User: The target is a bacterial addiction module component: MSKDEYLIIYPIPSLVSTLISRERDKGSPLTEEEVIEIRDNCEAVAVPPDVARKIDEARGYLDIDPENCWEEWQRARKEPMDS

The starting antibody Fv is: VH: QVQLVQSGAEVKKPGASVKVSCKASGYNFTKYYMHWVRQAPGQGLEWMGRIYLKDGDTKYAPRLQDRVTMTRDTSTSTVYMELSSLRSEDTAVYYCARLYSPDKEYWGQGTTVTVSS VL: DVVMTQSPLSLPVTLGQPASISCKSSQSYEDLVPFSLVNWFQQRPGQSPRRLIYEVMFRDSGVPDRFSGSGSGTDFTLKISRVEAEDVGVYYCMQSSAVPDTFGQGTRLEIK

Co-folded model of the target and the binder:
């Protein structure tokens, strides 16, 4: 009996790191339009959920969710990752 | 400011155990992994393992798995690495490190462990 | 274990000139994501290691832009566009895609 498998679109490099790098290069906060454009043009792979979980473990952090990237980005930049 | 402060140098005999502590401050301790990396004199870096500080989940390098234990005490924001059945080749500087977070990482100052008869 | 092989192991460089360090990985698990979890560390004499580059290409905060990382598949490179005296030390590549995490042997950068 086959199992239903679906693929997750998983940014590699991570979306949060791409946003940090782009904001640093810009020198001012990214706008919502810029964050969405970066999300839409980022490199990503399609992977099964168990592979995505293994990558999360190897990275040591969870990336922001591409489907909710603006809200999660605003939270990430307002709440220091270290707090 | 983020700091990782390790316990002091240790001298041990073969067959003994050593427990090195790493006290974290300046961040939310439970949100991160803590890694241990060691470096024998004149040698490169060797990853020993990691612990997730929220639930204590660990992964160890297979060649050390039988001798290494990592634990944490969330009330004191402290991670421990214990290495048992010490051998002379375990002589090294042992580092704790908060690795693999985006944009920033932090290392302890290192703890020298000398194993000699 | 994934083996990370660095070259060169010794790298004398004239101040102000570029430097390049290669890191090649052995094959990891076939169903893992490509080896994009490659990091570069610097260890200055007498100091703890310091991460320069994570996820192949991103500089850590405070790392000068003369450092850059690139690569894909099994071939990864750290470049220093203009070597300065403070760059003396040992450089390690490292993969974290597969347990155990593994470092390259190190490349000693010296000013000649």
């Amino acid at each position: 009996m086959s199992k239903d498998e679906y693929l997750i679109i998983y940014p590699i490099p991570s979306l949060v790191s791409t946003l940090i790098s782009r904001e640093r290069d810009k020198g001012s906060p990214l706008t919502e339009e810029e964050v969405i454009e970066i999300r839409d043009n980022c490199e990503a792979v399609a992977v099964p959920p168990d592979v995505a979980r293994k990558i999360d473990e190897a990275r040591g952090y969870l990336d922001i969710d591409p489907e909710n990237c603006w809200e999660e980005w605003q939270r990430a930049r307002k709440e220091p990752m270290d707090s | 400011q983020v700091q990782l402060v390790q316990s002091g140098a240790e001298v041990k005999k073969p067959g003994a155990s050593v427990k090195v502590s790493c006290k974290a401050s300046g961040y939310n301790f439970t949100k991160y992994y803590m890694h241990w990396v060691r470096q024998a004199p004149g040698q490169g870096l060797e990853w020993m393992g990691r612990i997730y500080l929220k639930d204590g989940d660990t992964k160890y390098a297979p060649r050390l798995q039988d001798r290494v234990t990592m634990t944490r005490d969330t009330s004191t924001s402290t991670v421990y690495m214990e290495l048992s059945s010490l051998r002379s080749e375990d002589t090294a500087v042992y580092y704790c490190a908060r690795l693999y977070s985006p944009d920033k990482e932090y290392w302890g100052q290192g703890t020298t462990v000398t194993v000699s008869s | 274990d994934v083996v990370m092989t660095q070259s060169p192991l010794s790298l004398p460089v004239t101040l102000g000139q570029p430097a390049s360090i290669s890191c090649k990985s052995s094959q990891s698990y076939e169903d893992l994501v490509p080896f994009s979890l490659v990091n570069w560390f610097q260890q200055r004499p007498g100091q703890s290691p310091r991460r320069l580059i994570y996820e192949v290409m991103f500089r850590d905060s405070g790392v000068p832009d003369r450092f850059s990382g690139s690569g894909s598949g099994t071939d990864f490179t750290l470049k220093i566009s203009r070597v300065e005296a403070e760059d003396v030390g040992v450089y390690y590549c490292m993969q974290s895609s597969a347990v155990p995490d593994t470092f390259g042997q190190g490349t000693r950068l010296e000013i000649k």

Where does it sit?

Model: All structures and binding outcomes here are computed predictions, with no experimental measurement behind them. H: and L: mark the antibody's heavy and light chains, each numbered sequentially, and unprefixed residues are the target's.

The Fv spans two helices and their neighbouring loops. On one helix, L:Y54 and L:F58 lie against S17, and H:D103 pairs with R24. On the other, CDR-L1 covers I55, A58 and R59, while L:E55 reaches R59 and nearby Y61.

User: What does L:S96->K do?

Model: This CDR-L3 serine only grazes A58. The variant is expected to bind about as well as the start, which remains the parent sequence. Lysine lies against R59 and hydrogen bonds to its backbone, without evident benefit.

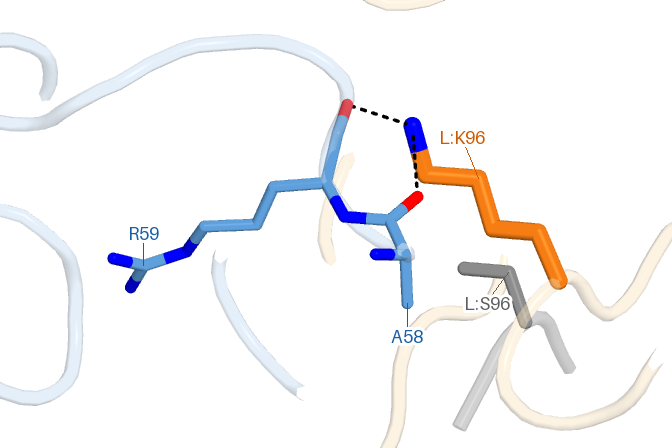
L:S96->K near A58 and R59, with the old side chain gray, the new one orange and target residues blue. These views use one predicted model apiece and draw its polar contacts as dashes; the description keeps to bonds found in a majority of the models.

User: How about H:K31->R + H:S101->F + L:E55->I + L:S61->W?

Model: H:K31 forms a salt bridge with E79, and the serines brush Y61 and R24, respectively. L:E55 pairs with R59 and hydrogen bonds to Y61. A far weaker binder is expected. No reliable pose emerges, so contacts cannot show which substitution is responsible.

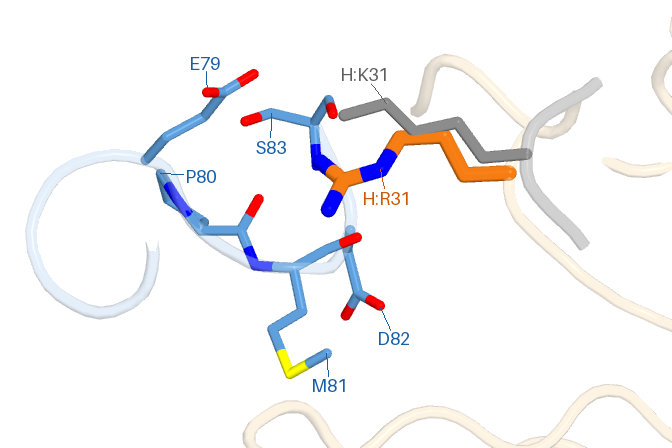
H:K31->R overlaid on the parent pose, beside target residues E79 to S83.

User: And L:E55->L alone?

Model: This replaces the CDR-L2 glutamate that engages R59 and Y61. The variant is expected to be a far weaker binder, and it cannot be placed on the target with confidence. Leucine offers neither charge nor a side-chain hydrogen bond, which probably leaves those polar target groups poorly matched.

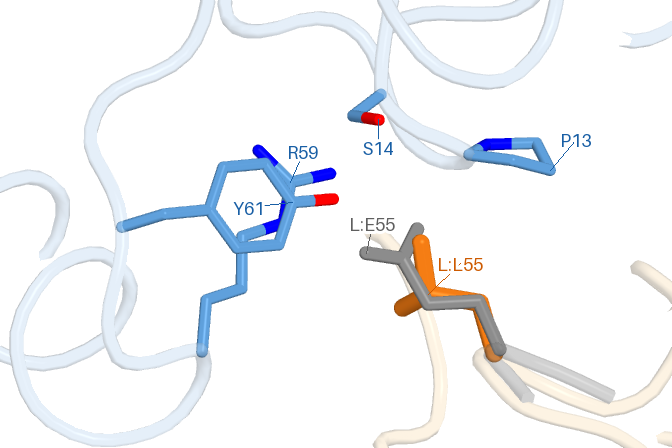
L:E55->L overlaid on the parent pose, near target P13, S14, R59 and Y61.

User: What about H:N28->L + H:R98->K + H:K104->N + L:S96->L?

Model: H:N28 skims S83, H:K104 skims D82 and L:S96 skims A58, while H:R98 has no steady partner. This combination is expected to bind more weakly. H:K98 gains a salt bridge with D82, H:Y100 settles against R59 and G60, and H:N104 loses touch. Both leucines remain marginal. These contacts do not explain the decline.

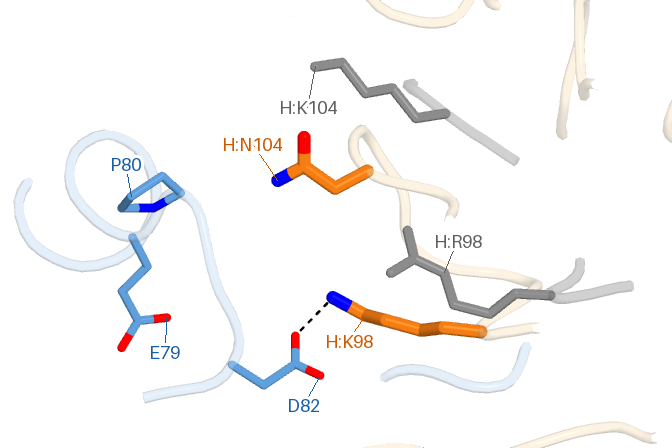
H:K104->N + H:R98->K near target E79, P80 and D82.

User: How does H:G26->N + H:K31->E + H:R50->Y + L:L32->D fare?

Model: H:K31 pairs with E79, H:R50 hydrogen bonds to the E57 backbone, L:L32 grazes K54, and H:G26 has no lasting contact. Predicted binding is about unchanged, so the parent sequence stays. H:E31 and H:Y50 disengage, while H:N26 brushes S83 and L:D32 brushes V51. The lost polar links seem dispensable here.

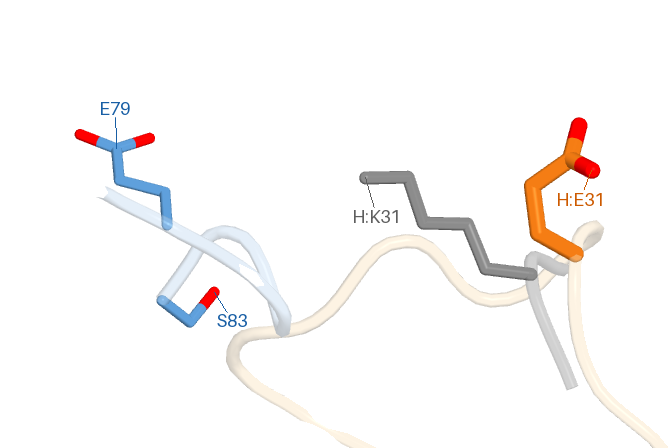
H:K31->E near target E79 and S83.

User: What happens with H:S101->N + L:S96->D?

Model: The CDR-H3 serine lightly touches Y61, and the CDR-L3 serine A58. The pair is expected to make a much weaker binder, with no dependable pose. Crowding near Y61 or burial of an unpaired charge could be responsible, but neither substitution is tested alone.

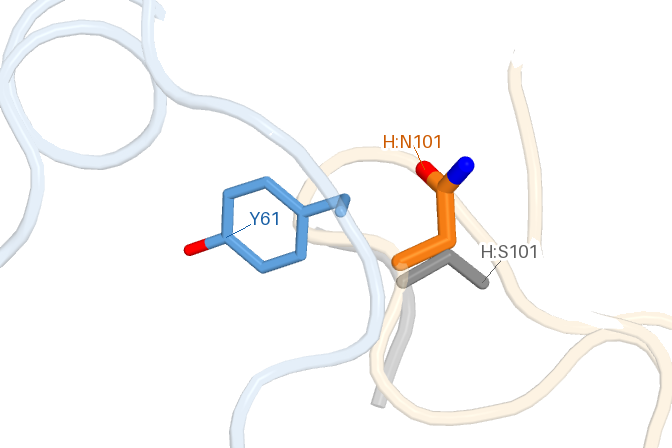
H:S101->N beside target Y61.

User: And H:R50->A + L:S96->F?

Model: H:R50, in CDR-H2, bonds to the E57 backbone, and L:S96 skims A58. Binding is expected to stay much the same, and neither substitution is kept. Alanine makes no steady contact, and phenylalanine only brushes A58 and R59. The H:Y33 contact with G60 and the L:Y54 hydrogen bond to S17 also disappear, apparently at little net cost.

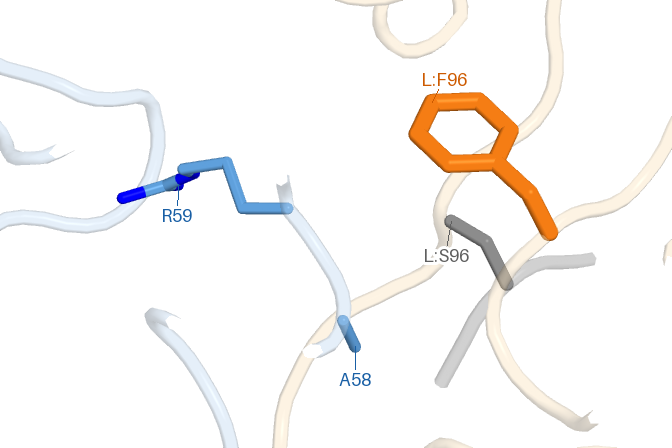
L:S96->F beside target A58 and R59.

User: What of H:Y32->G + H:Y33->T + L:V33->L + L:S97->N?

Model: In CDR-H1, H:Y32 has no steady partner and H:Y33 rests on G60. L:V33 meets I55, and L:S97 grazes A58. This variant is expected to be a far stronger binder and becomes the parent sequence.

Of the new residues, only L:L33 holds a contact, still with I55. Elsewhere, H:L99 now presses on G60 and L:E55 on R59. Removing the bulky rings may let CDR-H3 settle closer, and leucine may suit the hydrophobic surface, but the credit belongs to the set.

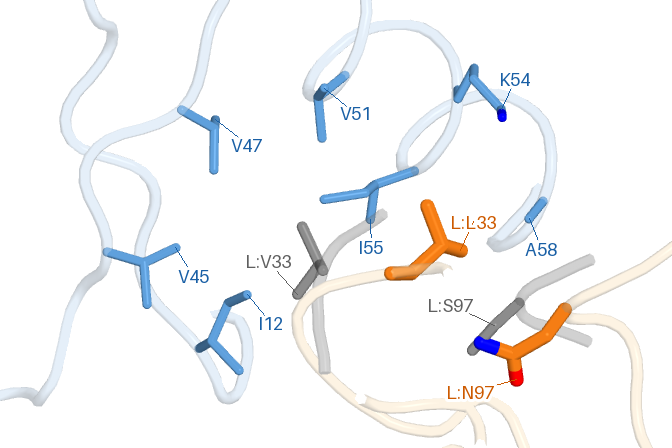
L:V33->L + L:S97->N near target I12, V51, K54, I55 and A58.

User: What does L:L37->A do?

Model: This CDR-L1 leucine lies against A58 and R59. With alanine a stronger binder is expected, and the substitution is carried forward. Alanine keeps only A58, but L:L33 gains K54, L:F35 gains A58, and L:S96 hydrogen bonds to the A58 backbone. A smaller side chain probably lets its neighbours close in. L:E55 loses its packing and salt bridge with R59, so that pairing appears not to be essential.

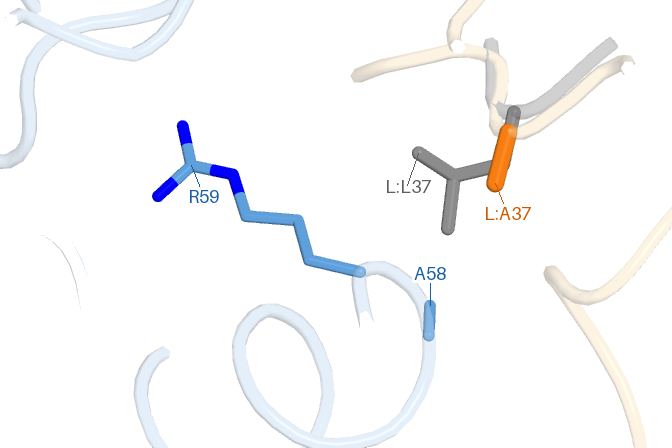
L:L37->A beside target A58 and R59.

User: How about L:Y29->L + L:S96->K?

Model: L:Y29, in CDR-L1, has no stable target contact, and L:S96 now bonds to the A58 backbone. The variant is expected to bind more strongly and becomes the parent sequence. Lysine takes over packing against A58 from L:A37, H:R50 gains a salt bridge with E57, and L:L29 stays unengaged. The same lysine was neutral earlier, so the gain may come from L:L29 shaping its loop or from the altered surroundings.

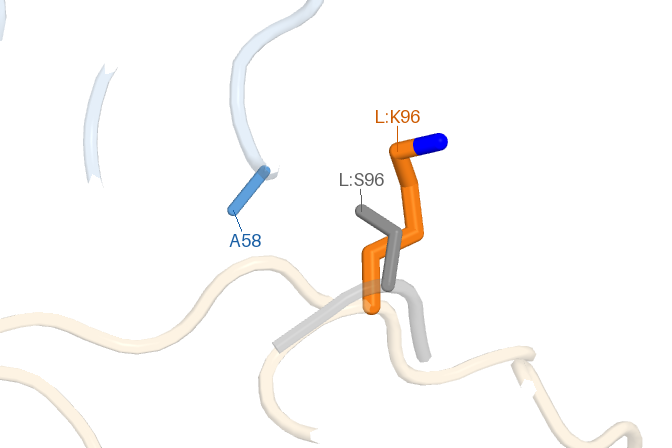
L:S96->K beside target A58.

User: And H:K31->L?

Model: In this parent sequence, H:K31 rests against D82 and hydrogen bonds to it through its own backbone. Expected binding is about equal, so lysine stays. Leucine merely skims D82 and S83, suggesting that this CDR-H1 contact contributes little.

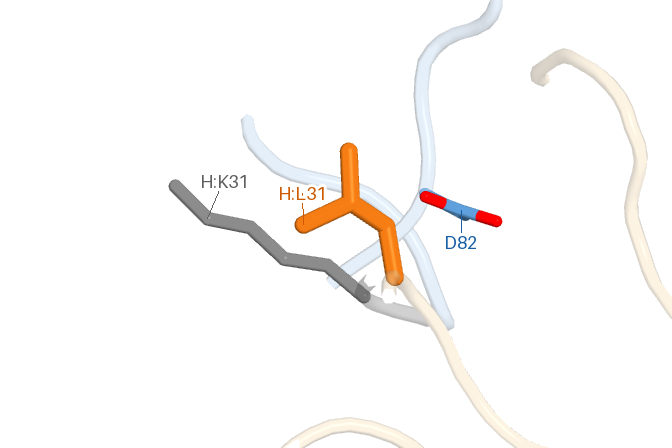
H:K31->L beside target D82.

User: What about H:S101->G + H:D103->Y + L:S61->G + L:K96->Q?

Model: H:D103, in CDR-H3, lies on I20 and forms a salt bridge with R24. L:K96 meets A58, while H:S101 grazes M81 and L:S61 grazes R24. The result is expected to be a far weaker binder.

The pose shifts, putting H:Y103 against E79 and M81, while the glycines and glutamine make only slight contacts. New links form, including H:K31 with E79, but H:L99 leaves G60, H:Y100 leaves P80 and L:P34 leaves V45. Losing the charge pair with R24 plausibly unseats the loop, though the other substitutions may contribute.

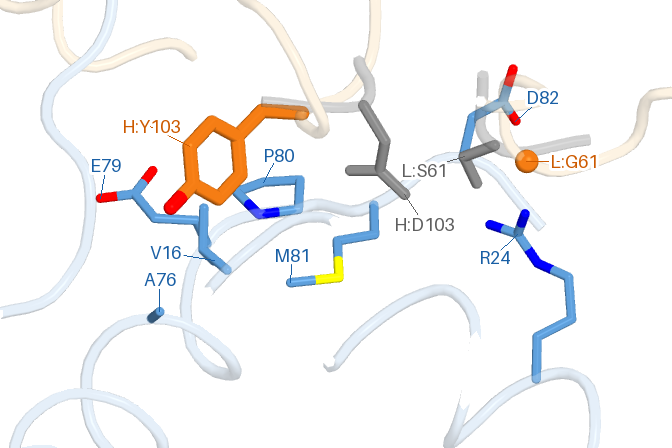
H:D103->Y + L:S61->G near target V16, R24, E79, M81 and D82.

User: What does H:T30->S do?

Model: This CDR-H1 threonine just reaches D82. The variant is expected to be neither stronger nor weaker, and the parent sequence stands. Serine has no steady contact, so the missing methyl group probably matters little.

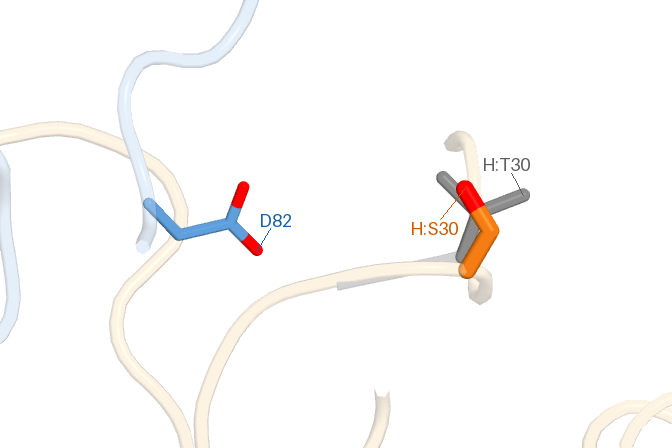
H:T30->S near target D82.

User: And H:Y52->D?

Model: The CDR-H2 tyrosine hydrogen bonds to E57. Comparable binding is predicted, and tyrosine is retained. Aspartate loses the contact, perhaps cheaply because water can satisfy E57 instead.

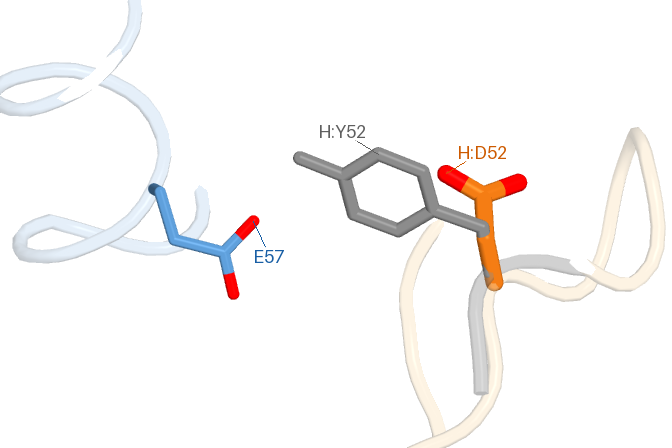
H:Y52->D near target E57.

User: How does H:T30->N + H:R98->E + L:F35->W + L:F58->Q fare?

Model: H:T30 brushes D82, with which H:R98 now forms a salt bridge. L:F35 nestles against I12, I55, A58 and R59, and L:F58 covers P13, S17 and S21. A weaker binder is expected.

Both heavy-chain positions disengage, and L:Q58 only skims its patch. Tryptophan keeps the same partners, but L:P34 loses I12 and V45, and L:M57 loses P13. Reduced packing and an acid near D82 probably outweigh the links gained from L:E55 to R59 and from L:K96 to the A58 backbone.

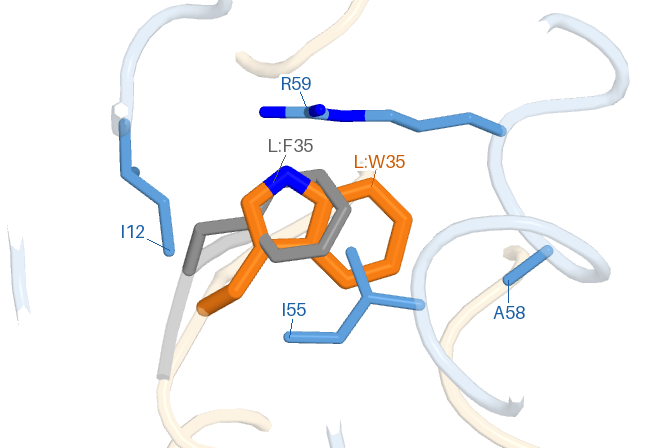
L:F35->W among target I12, I55, A58 and R59.

User: What happens with L:Y54->R + L:E55->Y?

Model: Framework residue L:Y54 lies against S17 and L:E55 against Y61, each hydrogen bonding to its partner. This variant is expected to bind far more weakly. Arginine keeps the S17 bond but brings positive charge close to R24. Tyrosine rests on R59 without the Y61 bond, while L:P34 loses I12 and L:F35 loses A58 and R59. Repulsion and the missing glutamate may both contribute.

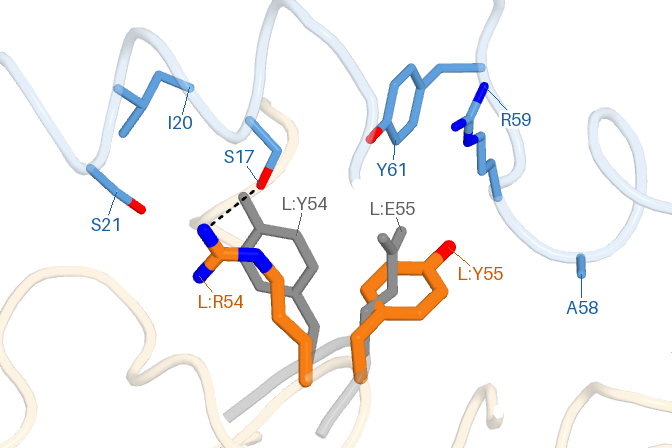
L:Y54->R + L:E55->Y near target S17, I20, S21, A58, R59 and Y61.

User: What about L:P34->G + L:F35->Y?

Model: In CDR-L1, the proline sits on I12, V45, V51 and I55, and the phenylalanine on I12, I55, A58 and R59. The pair is expected to give a weaker binder.

Glycine only grazes I12, and packing by L:L33 on K54 and L:K96 on A58 is lost. Tyrosine keeps the ring's contacts and bonds to the R59 backbone, while H:K59 pairs with E57 and L:K96 bonds to the A58 backbone. These polar gains seemingly cannot replace proline's hydrophobic fit and rigidity.

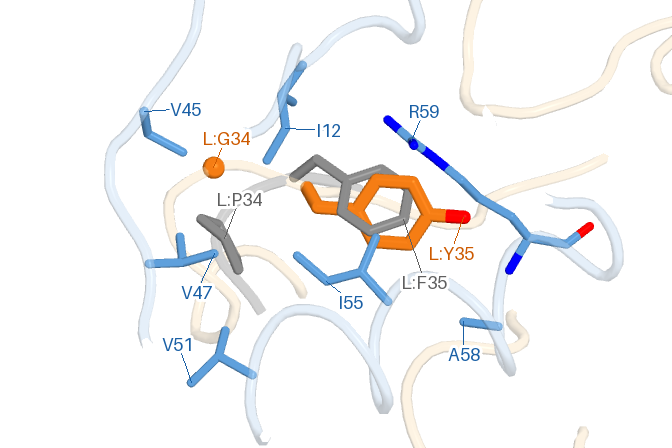
L:P34->G + L:F35->Y near target I12, V45, V51, I55, A58 and R59.

User: Which design comes out best overall?

Model: It carries H:Y32->G + H:Y33->T + L:Y29->L + L:V33->L + L:L37->A + L:S96->K + L:S97->N, and it is expected to be a far stronger binder than the start.

Its sequence is: VH: QVQLVQSGAEVKKPGASVKVSCKASGYNFTKGTMHWVRQAPGQGLEWMGRIYLKDGDTKYAPRLQDRVTMTRDTSTSTVYMELSSLRSEDTAVYYCARLYSPDKEYWGQGTTVTVSS VL: DVVMTQSPLSLPVTLGQPASISCKSSQSLEDLLPFSAVNWFQQRPGQSPRRLIYEVMFRDSGVPDRFSGSGSGTDFTLKISRVEAEDVGVYYCMQKNAVPDTFGQGTRLEIK

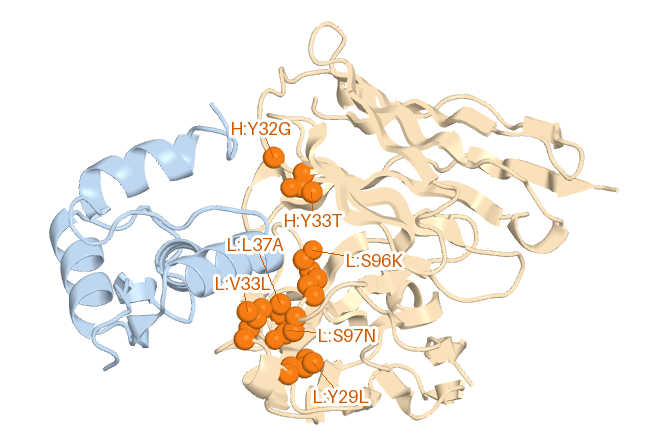
The final complex, with the target pale blue, the binder pale orange and side chains that differ from the start as orange spheres.

User: What does this target want from a binder?

Model: The predictions favor hydrophobic CDR-L1 residues, L:P34 and L:F35, over the patch formed by I12, V45, V51, I55 and A58, with a small side chain at L:37. They also favor glutamate at L:55 bonding to Y61, and nonpolar CDR-H3 packing, with H:L99 at G60 and H:P102 against V16, I20 and Y61. On the less direct evidence of combined substitutions, they support an acid at H:103 facing R24, aromatic rings at L:54 and L:58 along the S17 helix, and small residues at H:32 and H:33.

They disfavor a hydrophobic replacement for L:E55 and, more tentatively, positive charge near R24, an acid at H:98 near D82, and glycine at L:34. H:30, H:31, H:50 and H:52 tolerate the substitutions that leave the rest of this interface in place. Overall, predicted binding seems to follow close packing around the two helices more than added polar links at the edge.